# A nanobody against a Cyclobacteriaceae PIN domain

A glutamate stands among hydrophobic side chains on one helix of the target, a PIN domain-containing protein from Cyclobacteriaceae. The binder is a nanobody (VHH) of 113 residues. All structures and binding outcomes here come from a model, and none has been measured.

Target sequence: MALKVFFDANVLLDFFLDRSEQSNELTRIFQWVDEGKISGYWSISVIQICSYYICKAKGVAIGKELLELMLEKFALISGDRHTVTVALKSSQSDIEDAIHYFMALENGIDIILTSDQDFQKLSSNSLRILSVKELETFCSAHF

Starting nanobody: DVQLQASGGGSVQAGGSLRLSCVASQNIDDFGITGWYRQVPGSQRERVALIFAGMPFYAGSVEGRFTISRDNAKNSIYLQMNNLKPEDSAVYYCRALNSGSYWGQGTQVTVSS

This is the structural model for those sequences.
Amino acid sequence: MALKVFFDANVLLDFFLDRSEQSNELTRIFQWVDEGKISGYWSISVIQICSYYICKAKGVAIGKELLELMLEKFALISGDRHTVTVALKSSQSDIEDAIHYFMALENGIDIILTSDQDFQKLSSNSLRILSVKELETFCSAHF
Amino acid sequence: DVQLQASGGGSVQAGGSLRLSCVASQNIDDFGITGWYRQVPGSQRERVALIFAGMPFYAGSVEGRFTISRDNAKNSIYLQMNNLKPEDSAVYYCRALNSGSYWGQGTQVTVSS
Repeated sequence: MALKVFFDANVLLDFFLDRSEQSNELTRIFQWVDEGKISGYWSISVIQICSYYICKAKGVAIGKELLELMLEKFALISGDRHTVTVALKSSQSDIEDAIHYFMALENGIDIILTSDQDFQKLSSNSLRILSVKELETFCSAHF
Repeated sequence: DVQLQASGGGSVQAGGSLRLSCVASQNIDDFGITGWYRQVPGSQRERVALIFAGMPFYAGSVEGRFTISRDNAKNSIYLQMNNLKPEDSAVYYCRALNSGSYWGQGTQVTVSS
């Protein structure tokens, strides 16, 4: 069974723009997505953020091609009114993170992959929230 | 100003292999993306394989059967196609992207059952 992982925008941008000291770990994770060992997930809001920064940095031609590739390799998930409602009722003060958290739960996501340490504090048995290094370490032990 | 020369197409029976080559007129390190696409008459071009950040990505229909590679010293991009199927029959195009998008001329691959 493929591990279902939601990728936040900053992780994707670190990969596309080559801006992380964890670039080897990111490369391994994307190899596992390509091999089907990780099922990658993203949302419209992540696509919007990625499209802006990738096109600005690398031009529209490369930006369009990378987004088309990602649409083939990643599944798109969304939230609805219920997602936002439960996020607003939660104790989390970062509303964007709460929406992503409940959206991920509602879509059966196993892991949220993020570099945001405050978001990682929401990690639970129902939905783990891991750094790039933590995910790479976990997957290396189990693949 | 960028030119890509594709070659290596041909006819082969199902289960056979072919190797496509694409030579660029400039250093392929200048391109953020290099890859192979294919087109069946009446359809849009579809991505077969590409290299980004040193990493290959494959269409699901060719995964495990095709291998993309590049040789920076020869300014060349390759597609090794194994276990070919009739549905792989198409005109294959190499492509290179930086601020612009550049295409090679096609090379025909025909796989008979």

Numbering is sequential along each chain and follows no antibody scheme. The glutamate is target E65. In the starting design it forms salt bridges with binder R47 and R95 and a hydrogen bond with binder Y37. Nearby, the nanobody's CDR2 loop lies over target F15, F16, L66 and L69. Every mutation is in the nanobody, and each variant is built on and compared with the running best.

## 1. L50M

L50M, in CDR2, is predicted to improve binding. The leucine rests against target E65, whereas the methionine reaches target L69. A longer, flexible side chain probably finds a better hydrophobic partner there. The variant becomes the running best.

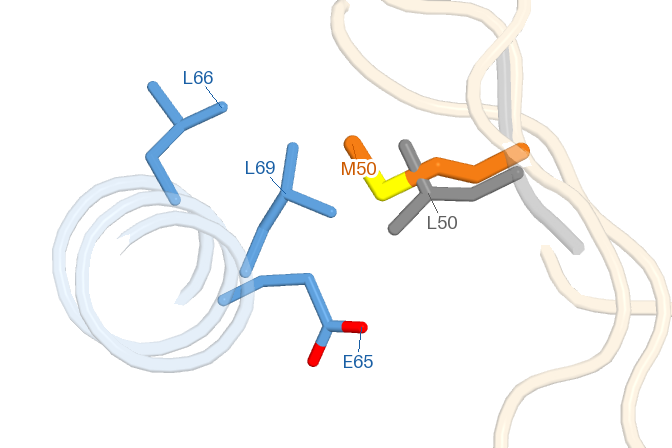
L50M beside target E65, L66 and L69, with the old side chain gray, the new one orange and target residues blue. Only one of the repeated predictions is pictured each time, with dashes for its possible hydrogen bonds; some don't hold up in repeat predictions, and the text doesn't count them.

## 2. M55K

With M55K in CDR2, the nanobody is more likely to bind, by the model. The methionine lies against target F15, F30 and Q31. Lysine keeps the F15 contact, hydrogen-bonds to that residue's backbone and forms a salt bridge with target D18. Its greasy stem and charged tip seem to suit this mixed surface. Binder F52 also gains target I62, and binder F57 gains target F16. K55 is carried forward.

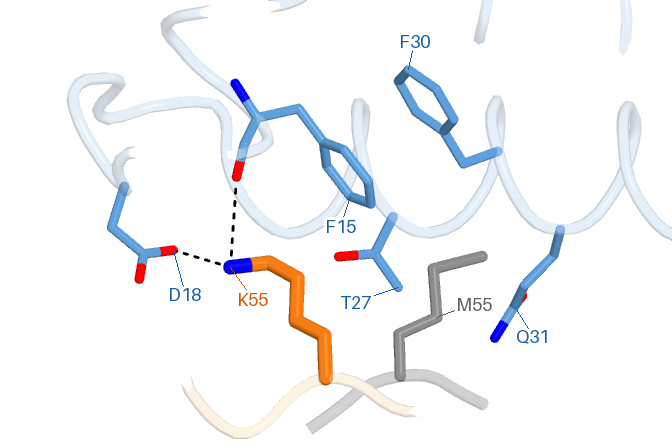
M55K with target F15, D18, T27, F30 and Q31.

## 3. A59G

A59G is expected to make little difference. Neither alanine nor glycine at this CDR2 position holds a lasting contact with the target, so the running best keeps A59.

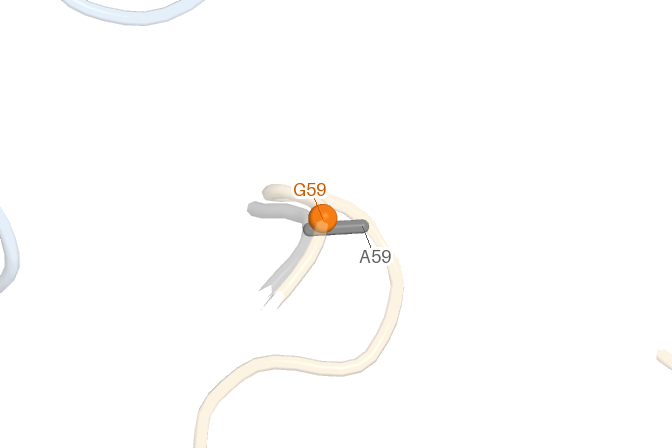
A59G, with no target residue near enough to draw.

## 4. L97Y

The CDR3 mutation L97Y is predicted to impair binding severely. Leucine sits against target A61, I62 and E65, but tyrosine only grazes E65. The nanobody shifts, and binder Y37 and R47 lose their polar bonds to E65. The large, polar-tipped ring may not fit where leucine does. L97 stays.

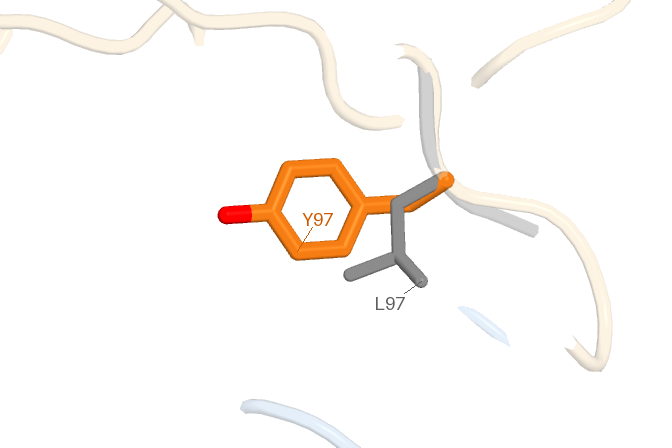
L97Y, with the old binder overlaid on the new pose and no target residue near enough to draw.

## 5. K55Q

K55Q is expected to hurt. Glutamine only brushes target T27 and Q31, giving up lysine's contacts with target F15 and D18. The contacts that binder F52 and F57 gained with K55 also disappear. A shorter, neutral side chain apparently cannot stand in for lysine, which is retained.

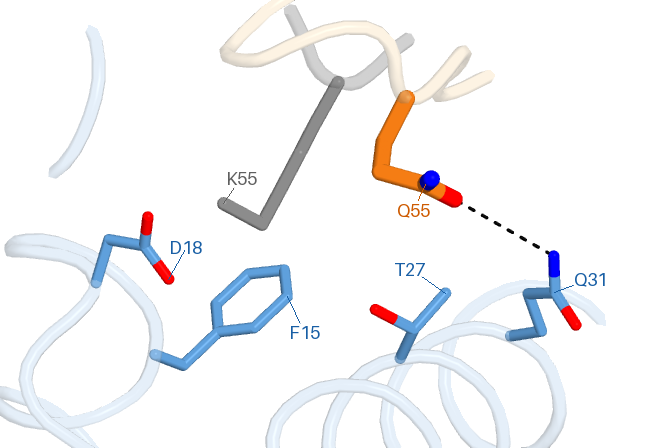
K55Q with target F15, D18, T27 and Q31.

## 6. R95T

R95T, in CDR3, makes the nanobody far less likely to bind, by the model. Arginine's salt bridge with target E65 is gone, and threonine makes no lasting contact. Binder L97 also lets go of target A61 and I62, which suggests that the bridge helps seat the loop. The running best is unchanged.

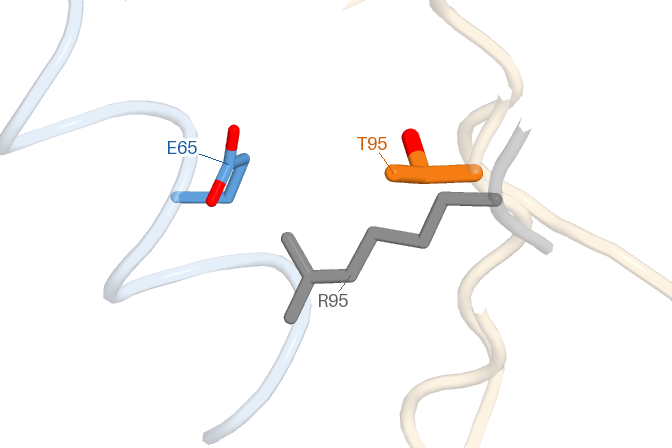
R95T with target E65.

## 7. A53R

A53R in CDR2 is predicted to impair binding. Alanine scarcely reaches target D18, while arginine forms a salt bridge with it and hydrogen-bonds to the backbone of target F15 and F16. However, binder M50, F52 and K55 lose their packing against target L69, I62 and F15, respectively. The new polar bonds may cost more in fit than they return. A53 stays.

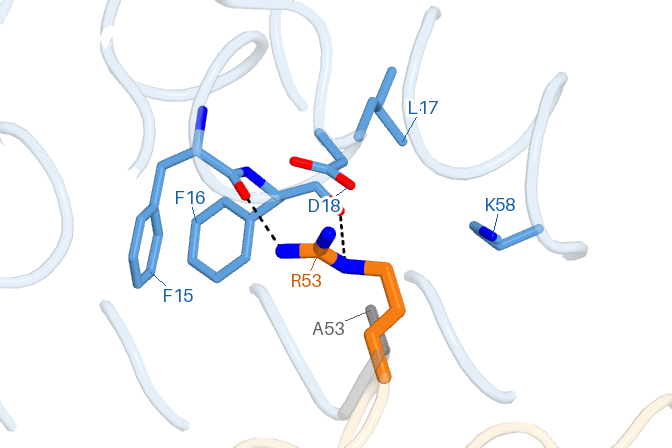
A53R with target F15, F16, L17, D18 and K58.

## 8. F52V

F52V, also in CDR2, is expected to hurt badly. The phenylalanine ring spans target F16, K58, I62 and L66, of which valine retains only L66. Binder R47 and M50 also lose target L69. Valine is probably too small to fill this hydrophobic patch, and it is not kept.

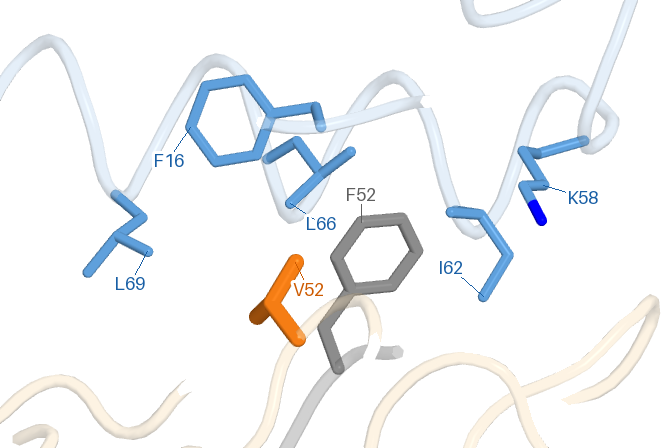
F52V with target F16, K58, I62, L66 and L69.

## 9. R95N and L97Y

Together, R95N and L97Y are predicted to impair binding greatly. Asparagine has no persistent contact to replace the salt bridge with target E65. The nanobody docks differently, with Y97 leaving target A61, I62 and E65 to hydrogen-bond to target N24 and lean on T27. L97Y is already damaging alone, so the share due to R95N is unknown. Both are discarded.

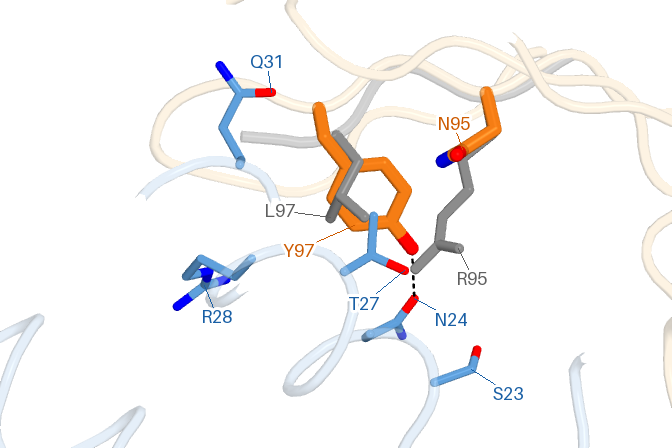
R95N and L97Y near target S23, N24, T27, R28 and Q31, with the old binder overlaid on the new pose.

## 10. F52I

By the model, F52I leaves the nanobody much less likely to bind. Like valine, isoleucine holds target L66 but misses F16, K58 and I62, and binder M50 again loses target L69. Hydrophobicity alone seems insufficient without the reach of a ring. F52 remains.

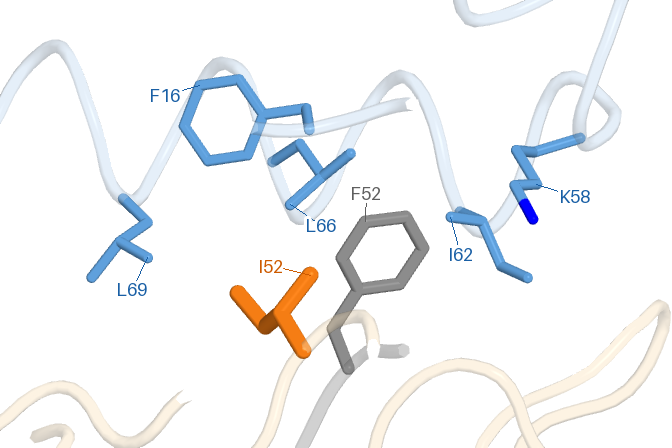
F52I with target F16, K58, I62, L66 and L69.

## 11. G32Y

G32Y in CDR1 is predicted to leave binding about the same. Glycine only skims target I62, whereas tyrosine lies against target K58 and I62 and hydrogen-bonds to the backbone of target F16. Binder F52 loses K58 and I62 at the same time, so the new ring may largely be taking over existing contacts. It is not carried forward.

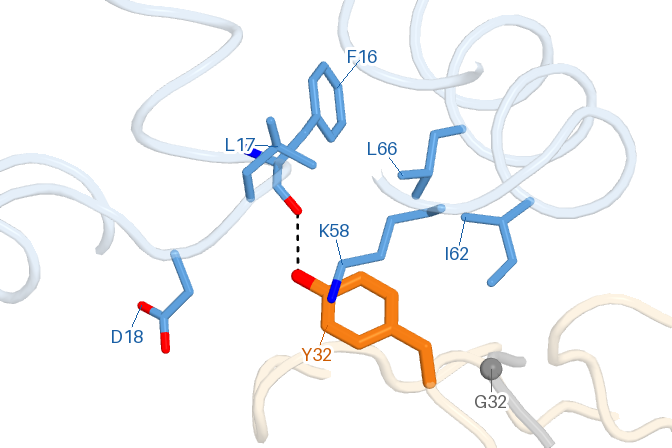
G32Y with target F16, L17, D18, K58, I62 and L66.

## 12. M50N

M50N is expected to hurt. Asparagine still touches target L69, as methionine does, though binder F57 loses target F15. The contacts explain little here, but a polar amide is plausibly a poorer partner for leucine. M50 stays.

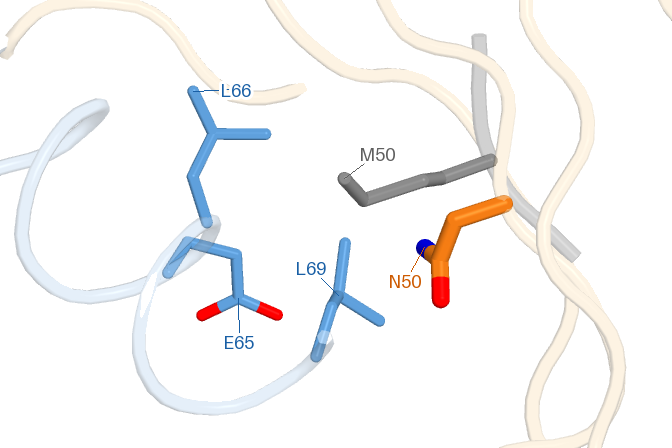
M50N with target E65, L66 and L69.

## 13. S99Y

The CDR3 variant S99Y is far less likely to bind, by the model. Serine makes only glancing contact with target A61, and tyrosine does likewise with target K58 and A61. These contacts do not account for so large a drop. The running best keeps S99.

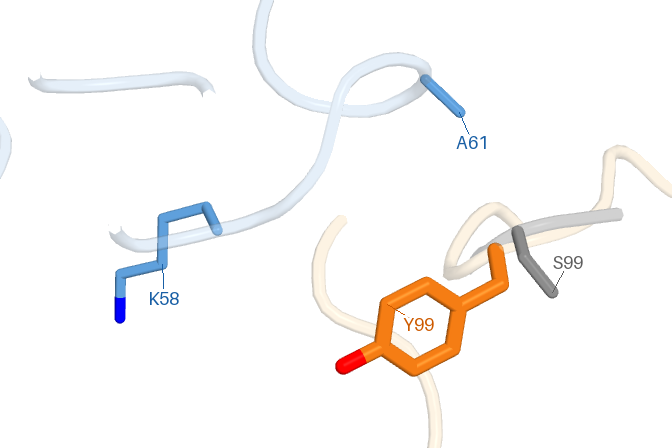
S99Y with target K58 and A61.

## 14. R95Y and L97Y

Pairing R95Y with L97Y is expected to hurt severely. The mutations remove the arginine that bridges to target E65 and the leucine that meets target A61, I62 and E65. The model finds no reliable placement for this variant, so its contacts cannot be read, and R95Y cannot be judged separately. Neither mutation is kept.

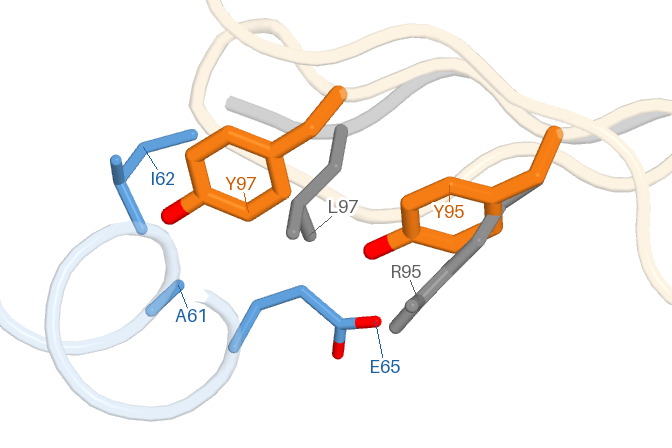
R95Y and L97Y beside target A61, I62 and E65, with the variant overlaid on the earlier design's pose.

## 15. L97F

L97F is predicted to impair binding, though less than L97Y. Phenylalanine keeps leucine's contacts with target A61, I62 and E65. Yet binder Y37 loses its hydrogen bond to E65, and binder R47 loses a salt bridge with target E68. Even without a hydroxyl, a ring here appears to disturb the neighboring polar bonds. L97 remains.

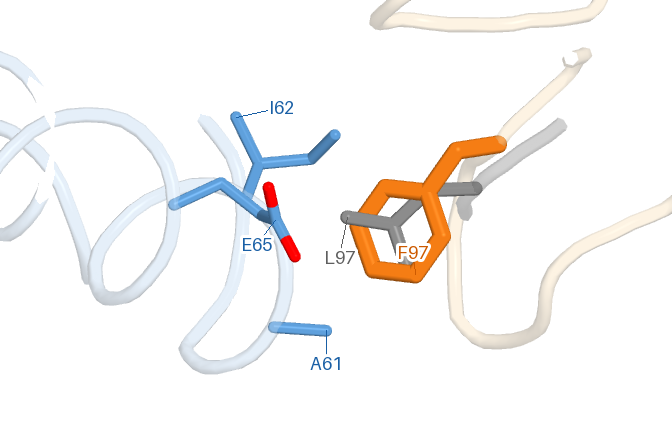
L97F with target A61, I62 and E65.

## 16. F52S and K55R

With F52S and K55R, the nanobody is much less likely to bind, by the model. Serine gives up the ring's contacts with target F16, K58 and I62 and hardly reaches L66. Arginine preserves lysine's interactions with target F15 and D18 and adds a hydrogen bond to target S23. The valine and isoleucine variants make the missing ring the likelier cause, but neither mutation is tested alone. Both are dropped.

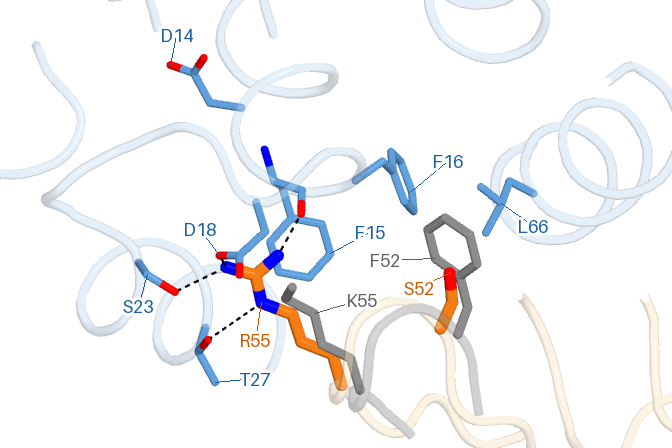
F52S and K55R with target F15, F16, D18, S23 and L66 among the residues drawn.

## 17. F52Y and A59G

F52Y combined with A59G is expected to help. Tyrosine keeps the ring against target F16, I62 and L66, loses K58, and adds a hydrogen bond to the F16 backbone. Position 59 still has no lasting target contact, and binder K55 loses its salt bridge with target D18. Since A59G alone changes little, the tyrosine is the probable source of the gain. Both mutations enter the running best.

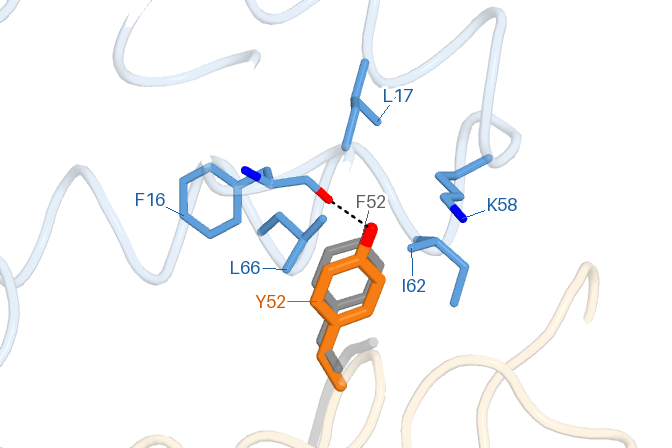
F52Y with target F16, L17, K58, I62 and L66.

## 18. N98D

N98D in CDR3 has no clear predicted effect on binding. Asparagine and aspartate both just skirt target A61 and I62, so the added charge seems to find no partner. N98 stays.

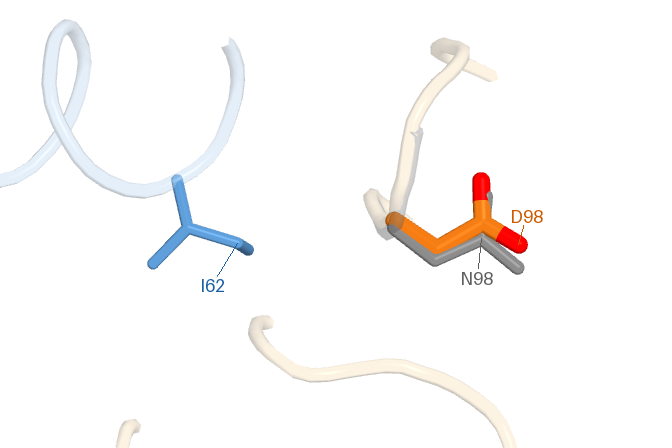
N98D with target I62.

## The final design

The best design overall is variant 17, which carries L50M, F52Y, M55K and A59G. By the model, it is far more likely to bind than the starting nanobody, and its interface is predicted with confidence.

Final nanobody: DVQLQASGGGSVQAGGSLRLSCVASQNIDDFGITGWYRQVPGSQRERVAMIYAGKPFYGGSVEGRFTISRDNAKNSIYLQMNNLKPEDSAVYYCRALNSGSYWGQGTQVTVSS

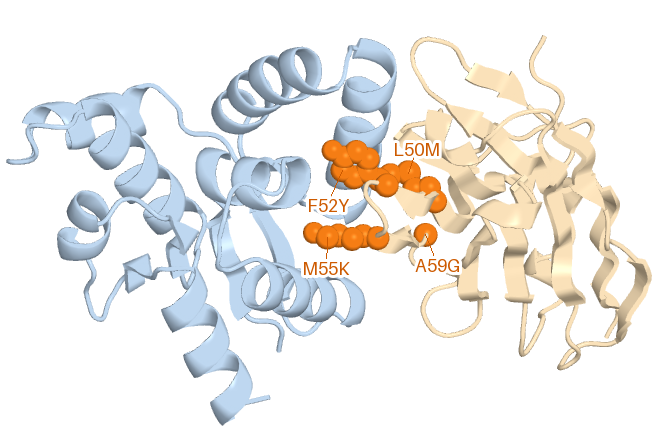
The final complex, with the target pale blue, the binder pale orange and the side chains that differ from the start as orange spheres.

## What this target wants

The predictions favor positive and polar partners around target E65. Binder R95 forms a salt bridge with it, Y37 hydrogen-bonds to it, and R47 bridges to it and to target E68 and E72. Of these binder residues, only R95 is mutated, and every variant lacking it is predicted to bind far worse.

Around this charged center, they favor closely fitted hydrophobic side chains. Binder position 52 needs an aromatic ring against target F16, I62 and L66, preferably a tyrosine that can also bond to the backbone. Position 97 does best with leucine against target A61 and I62, and position 50 with methionine against target L69. The untested binder residues I33 and F57 complete this surface. Lysine is preferred to methionine or glutamine at position 55, although its bridge to target D18 does not survive in the final design.

The predictions argue against small or branched aliphatic replacements at 52, rings at 97, asparagine at 50, arginine at 53 and tyrosine at 99. New contacts are not expected to help when they displace those a neighbor already makes.